Editing a nanobody against a Sphingobacterium peptidase domain protein

The target is a peptidase S24/S26A/S26B/S26C domain-containing protein from Sphingobacterium: MSHILPITIKNSVFFEHVLEYINAGKEVVFTVRGSSMSPFLKEKDLITVKPLKGITLKIGHIVLAYFENGYILHRIVRLDKQHVFLAGDANLVQIEKVERQSVIGFLCEATRNKKNVPLYTSRVMCFAQFWYYVRPVRRVWAKLFKRKINL

The starting binder is a nanobody, numbered sequentially along its chain: QVQLVESGGGLVQAGGSLRLSCAVSGRTDSVYGMGWFRQAPGKEREFVAGINLSSGSTYVADSAKGRFTISRDNAKNSVYLQMDSLKPEDTALYYCAANVVLESPSGSSVTIDIYWGQGTQVTVSS

Computed backbone of the complex, before any changes:
Amino acid sequence: MSHILPITIKNSVFFEHVLEYINAGKEVVFTVRGSSMSPFLKEKDLITVKPLKGITLKIGHIVLAYFENGYILHRIVRLDKQHVFLAGDANLVQIEKVERQSVIGFLCEATRNKKNVPLYTSRVMCFAQFWYYVRPVRRVWAKLFKRKINL
Amino acid sequence: QVQLVESGGGLVQAGGSLRLSCAVSGRTDSVYGMGWFRQAPGKEREFVAGINLSSGSTYVADSAKGRFTISRDNAKNSVYLQMDSLKPEDTALYYCAANVVLESPSGSSVTIDIYWGQGTQVTVSS
Repeated sequence: MSHILPITIKNSVFFEHVLEYINAGKEVVFTVRGSSMSPFLKEKDLITVKPLKGITLKIGHIVLAYFENGYILHRIVRLDKQHVFLAGDANLVQIEKVERQSVIGFLCEATRNKKNVPLYTSRVMCFAQFWYYVRPVRRVWAKLFKRKINL
Repeated sequence: QVQLVESGGGLVQAGGSLRLSCAVSGRTDSVYGMGWFRQAPGKEREFVAGINLSSGSTYVADSAKGRFTISRDNAKNSVYLQMDSLKPEDTALYYCAANVVLESPSGSSVTIDIYWGQGTQVTVSS
């Protein structure tokens, strides 16, 4: 049974400052919590999200977006003129459809153990796309190992 | 650095009241939001209530609305959670959390971090 409506909107006091600074044109730096972007981002990675000004969104970009009374930091897997489709890299089933205006920030930089984590090199982008397209195989693998799927 | 100290937990009968306190020390001028989370055994940590220290706006989780009130005392750098009409399902370890915002020297970026207290146990008996 998947988690469709996270109660993260109850944490709005903590996200209020992120939106305030992005809307003021500032970059926001904070620590990754959770594993929804594994293996590309990991717990305790330091990430920088910047405003969308001057950014053309593309498949493979990681964005901060409003979704179902909460905020998610996920990868664009498809988009058109009106919508952006997002998936966490660790998610095996879930795809989030949002309006383009619900995307509020762009992940521009990540650091792990004081070293740069490449985000958008050709090698990383190709692997991220491959990882997404093999989700059916990953679902079968997860069942064979009887792991609980956290989405 | 910011340090958080919770107090006021304990054992109380259903229908009773408790008041939790969280004192913040250290770089308190960088603290922009505070709140309370709770974690019952075998469950994930969940948001209970929060307050924006700049605007004074408060947020209370649906499970606690009408029963819990969050407030602050700027003179003491403290935030309080008044818990009324307590139920056995409110039994949990309650954590104070603080949202720290540090602006870069150039002003072009900000760093947001969250600090946690050690937790104070609340046990509601039937």

All structures and effects on binding described here are computed estimates, and none has been tested by experiment.

Does N99L, in the binder's CDR3 loop, compromise predicted binding? It doesn't; it strengthens it. Asparagine rests against the target's F14, and leucine keeps that contact while also reaching H17. A nonpolar side chain probably suits these two rings on the target's helix better than an amide does. This candidate becomes the working design.

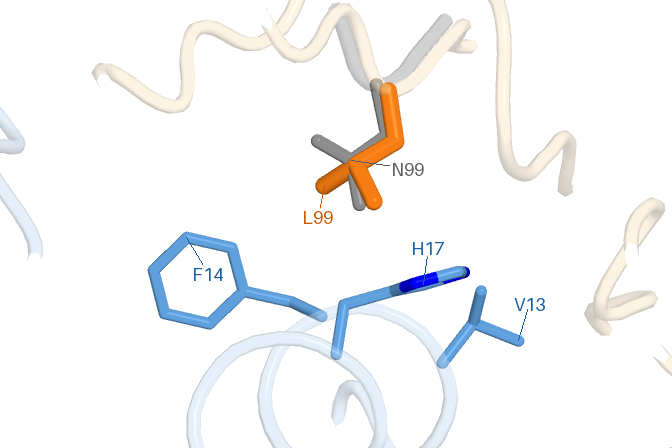
N99L beside the target's V13, F14 and H17, with the old side chain in gray, the new one in orange and target residues in blue. Only one of the repeated predictions is pictured each time, with dashes for its possible hydrogen bonds; a bond that most other predictions lack is treated as absent in the text.

Is L99F/I114T, a pair of CDR3 edits, likely to strengthen binding? No, it probably weakens it. Phenylalanine lies against the target's N11 and V13 instead of F14 and H17. Threonine gives up isoleucine's contact with F14 and only grazes the target's R33. Both positions thus let go of F14, a plausible cause of the decline, though their shares cannot be separated. The working design keeps L99 and I114.

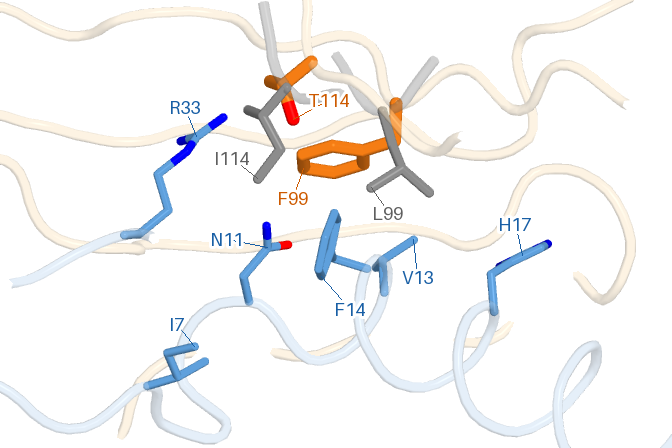
L99F/I114T with the target's I7, N11, V13, F14, H17 and R33.

With N52P/V110D, in CDR2 and CDR3, is the binder predicted to become less sticky toward the target? Yes, far less sticky, and no reliable bound arrangement emerges. In the working design, N52 hydrogen-bonds to the target's E16, while V110 sits against the target's Y21 and V28 and makes backbone hydrogen bonds with E27 and V29. Proline cannot donate a hydrogen bond, and aspartate brings charge to a nonpolar contact. Either could be responsible, and both are dropped.

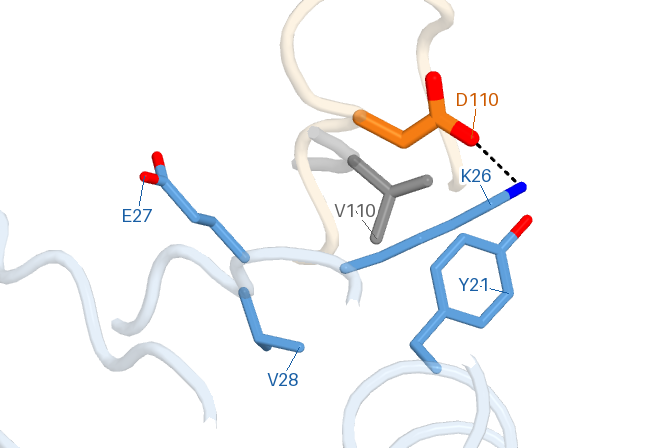
V110D with the target's Y21, K26, E27 and V28.

Is binding expected to suffer from Y32K, in CDR1? No, it is expected to improve. Lysine, like tyrosine before it, leans on the target's H17 and hydrogen-bonds to it through the backbone. The unchanged contacts do not explain the gain, although positive charge or a more flexible side chain might contribute. K32 joins the working design.

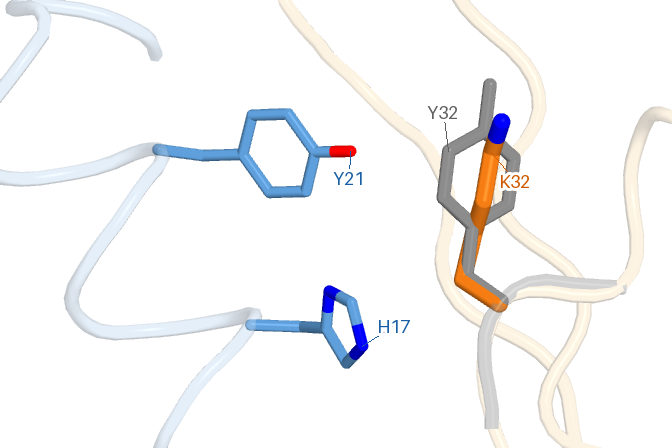
Y32K near the target's H17 and Y21.

Are the CDR2 edits S54Q/Y59A likely to tighten binding? No, they probably loosen it. Y59 covers the target's S12, V13 and E16 and hydrogen-bonds to E16, whereas alanine touches only N11. Q54 merely brushes the target's H17 and Y21. The binder shifts, bringing its F37 and A97 against the target's F14 but breaking the hydrogen bond from its N52 to E16. Losing the tyrosine looks the likelier cause, though it is not tested alone. Neither edit is kept.

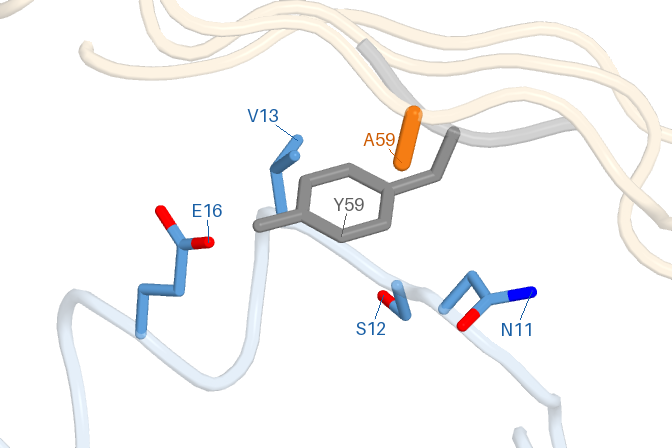
Y59A with the target's N11, S12, V13 and E16.

Does the candidate with S104D/V110L in CDR3 cling less well to the target in the model? Yes, much less well, with no dependable placement on the target. S104 has no lasting contact to lose, while V110 is tucked against the target's Y21 and V28. Leucine is also nonpolar, but it is longer and lacks valine's branch next to the backbone, which favors an extended strand. That may spoil the fit, though the new negative charge could also matter. The working design stays as it is.

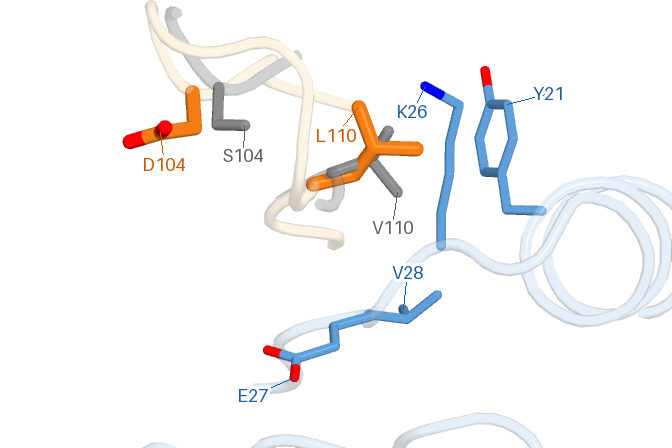
S104D/V110L with the target's Y21, K26, E27 and V28.

Does L102R/S108R, also in CDR3, undermine predicted binding? No, it reinforces it. Position 102 has no stable contact as either leucine or arginine, and R108 keeps serine's backbone hydrogen bond with the target's E27. Elsewhere, the binder's L99 gains contact with the target's V13. Neither arginine forms a salt bridge, so the contacts say little about the cause; longer-range attraction or a change in loop shape is possible. Both edits go forward.

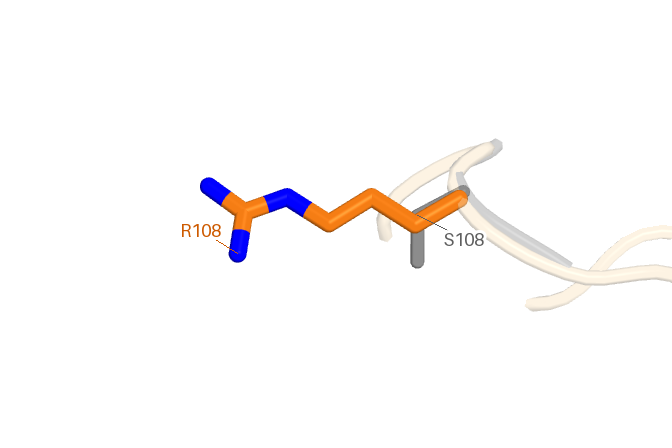
S108R, with no target residue close enough to be drawn.

Is S57R, in CDR2, likely to strengthen binding? No, it is probably neutral. Serine makes no regular contact, and arginine only just reaches the target's E16. The charges are complementary, but so slight an encounter apparently adds little. The working design keeps S57.

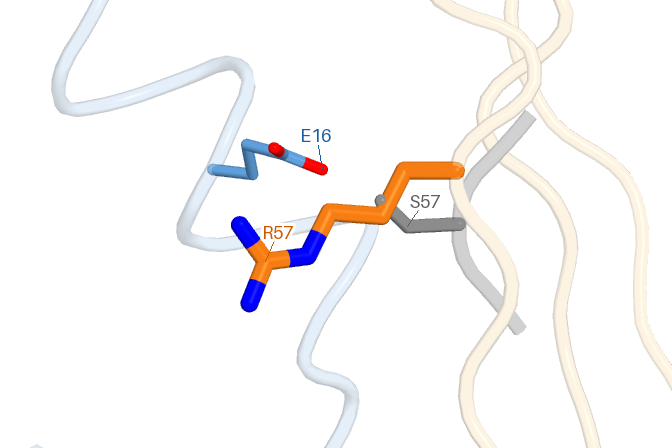
S57R near the target's E16.

Do the CDR3 edits L99F/I112M make the binder less sticky in the prediction? Yes, far less. F99 retains contact with the target's V13 and F14 but loses H17. M112 preserves isoleucine's contacts with the target's F14, V18 and V28, along with its backbone bonding to V29, and adds H17. The contacts alone do not account for so large a drop. Phenylalanine may be too bulky, in keeping with its earlier showing, or flexible methionine may support the strand less well than isoleucine. Both edits are discarded.

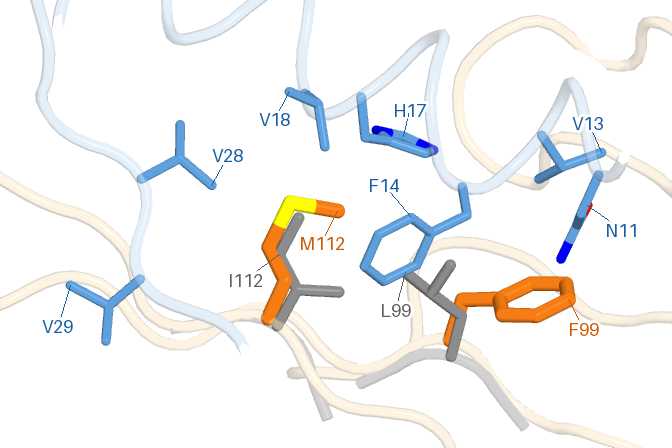
L99F/I112M with the target's N11, V13, F14, H17, V18, V28 and V29.

Does V110T on its own compromise modeled binding? Yes, severely, and the binder no longer finds a credible position on the target. Threonine has nearly the shape of valine, with a hydroxyl replacing one methyl group. That hydroxyl would face the target's Y21 and V28, where it may shed water without finding a hydrogen-bond partner. Shape alone seems insufficient at this CDR3 position, and V110 stays.

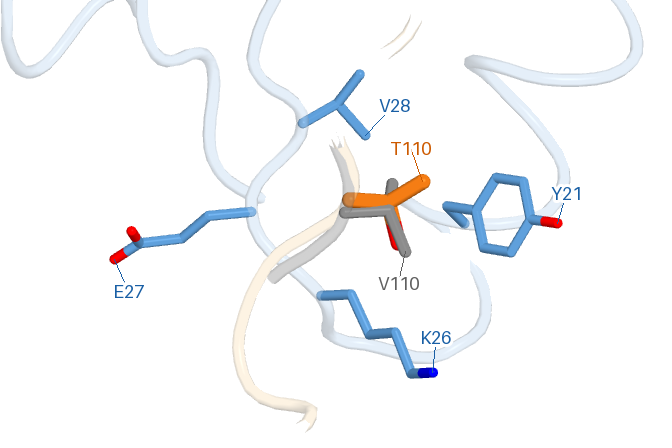
V110T with the target's Y21, K26, E27 and V28.

Should S54N, in CDR2, be expected to improve binding? No, it probably makes little difference. Asparagine settles against the target's H17, which serine only skims, while the binder's L99 loses contact with the target's V13. The gain and the loss may offset each other. The edit is not adopted.

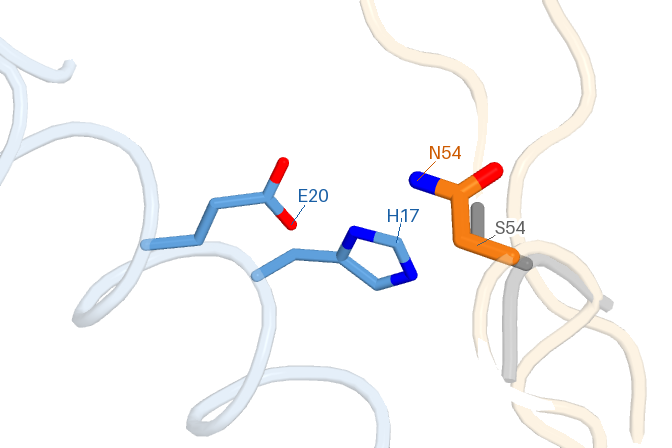
S54N near the target's H17 and E20.

With V110H, is the binder's computed grip on the target any weaker? Yes, it is weaker, although the complex still forms in the model. Histidine keeps the backbone hydrogen bonds with the target's E27 and V29 and still touches Y21, but it trades V28 for K26. The salt bridge between the binder's E103 and the target's K26 also disappears. A larger, polar ring seems unable to fill valine's place without disturbing its neighbors, so the working design retains valine.

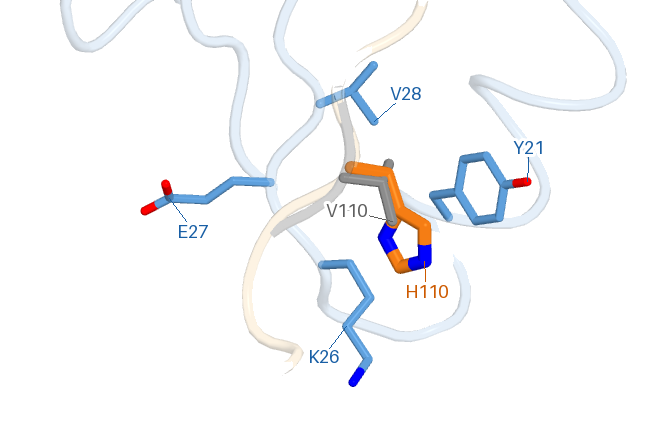
V110H with the target's Y21, K26, E27 and V28.

Is predicted binding harmed by G33K/V110T, in CDR1 and CDR3? Yes, greatly, and again no trustworthy complex results. G33 lies at the edge of the target's V13, where lysine might be crowded. However, V110T alone already has this effect, presumably by making the contact with the target's Y21 and V28 more polar, so little can be learned about K33. Neither edit is carried forward.

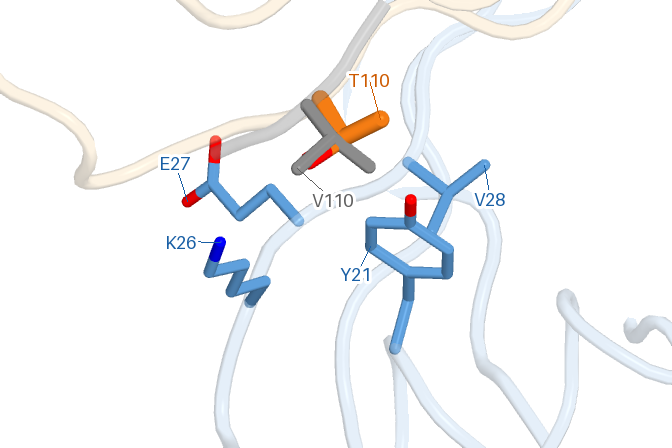
V110T, one of this candidate's two edits, with the target's Y21, K26, E27 and V28.

Is K32Y/R108S, which restores two starting residues, likely to strengthen binding? No, it probably weakens it a great deal. Position 32 still rests on the target's H17 and bonds to it through the backbone, and position 108 still makes its backbone bond with the target's E27. The contacts therefore offer no explanation. The loss of two positive charges might, consistent with the earlier gains when they were introduced. K32 and R108 remain.

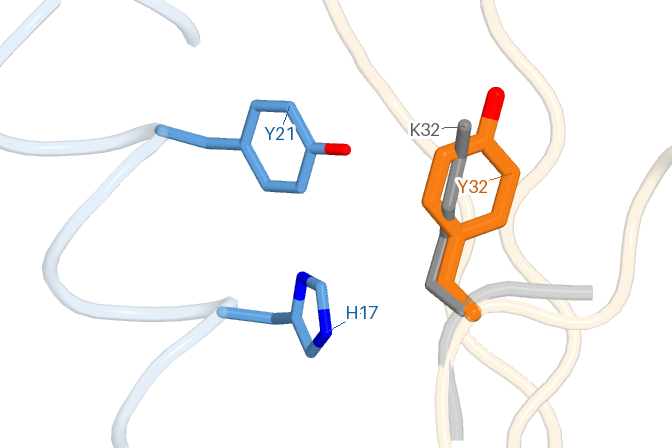
K32Y near the target's H17 and Y21.

Does S54L/G107Y, in CDR2 and CDR3, leave the binder less sticky in the model? Yes, less sticky. Leucine moves against the target's H17, but the binder's K32 and N52 stop packing there, and N52 loses its hydrogen bond to H17. G107 makes a backbone hydrogen bond to the target's K26, which tyrosine hardly reaches. Leucine may displace useful neighbors, or the loop may need glycine's flexibility. The working design is unchanged.

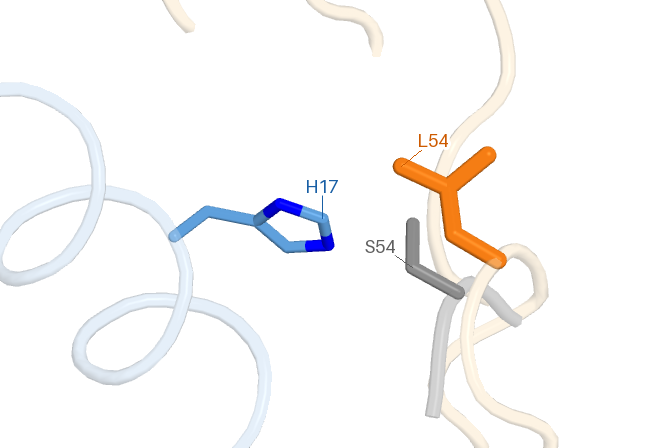
S54L beside the target's H17.

Does S57R/I114D, in CDR2 and CDR3, compromise predicted binding? It doesn't; it strengthens it. R57 now forms a salt bridge with the target's E16, where serine has no contact. D114 gives up isoleucine's contact with the target's P6 and finds no steady partner. The binder's L99 and I112 also lose touch with the target's H17 and V18, respectively. Since S57R alone is neutral, the gain appears to need I114D, perhaps through a small adjustment that lets the salt bridge form, though I114D is not tested alone. Both edits are kept.

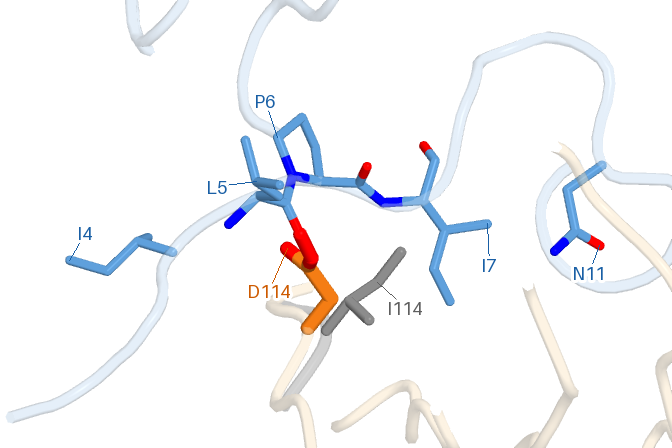
I114D with the target's I4, L5, P6, I7 and N11.

Which design is best overall? It is this last candidate, which carries Y32K/S57R/N99L/L102R/S108R/I114D and is predicted to bind far better than the starting nanobody, with a confidently modeled interface: QVQLVESGGGLVQAGGSLRLSCAVSGRTDSVKGMGWFRQAPGKEREFVAGINLSSGRTYVADSAKGRFTISRDNAKNSVYLQMDSLKPEDTALYYCAALVVRESPSGRSVTIDDYWGQGTQVTVSS

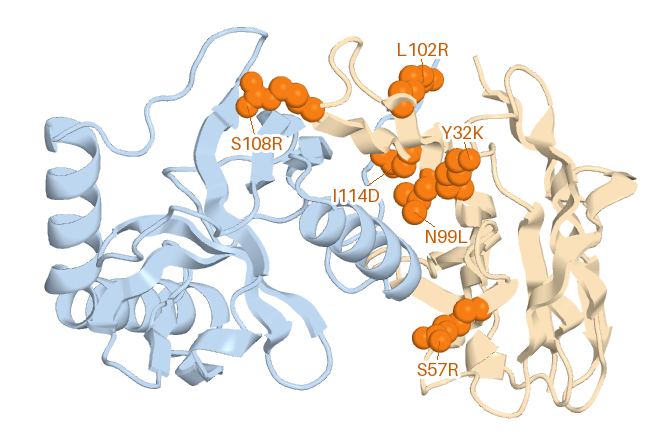
The whole final complex, with the target in pale blue, the binder in pale orange and side chains that differ from the start as orange spheres.

What does this target want from a binder? The predictions favor a CDR3 strand whose backbone, at positions 108, 110 and 112, pairs with the target's E27 and V29. Position 110 appears to need a compact, nonpolar side chain against the target's Y21 and V28, and every candidate that replaces its valine fares worse. Isoleucine at 112 and leucine at 99 supply nonpolar contact around the target's F14. At the edge of the strand, the favored design keeps E103 for a salt bridge and G107 for a backbone bond, both with the target's K26.

Along the target's helix, the predictions favor N52 and Y59 as hydrogen-bond partners for E16, with R57 adding a salt bridge when accompanied by D114. They also favor lysine at 32, against the target's H17, and arginines at 102 and 108 taken together, for reasons the contacts leave open. They argue most clearly against polar or larger residues at 110. Phenylalanine at 99, methionine at 112, proline at 52, alanine at 59 and tyrosine at 107 also look best avoided, though each appears only alongside another edit, and enlarging S54 brings no predicted benefit in any candidate tried.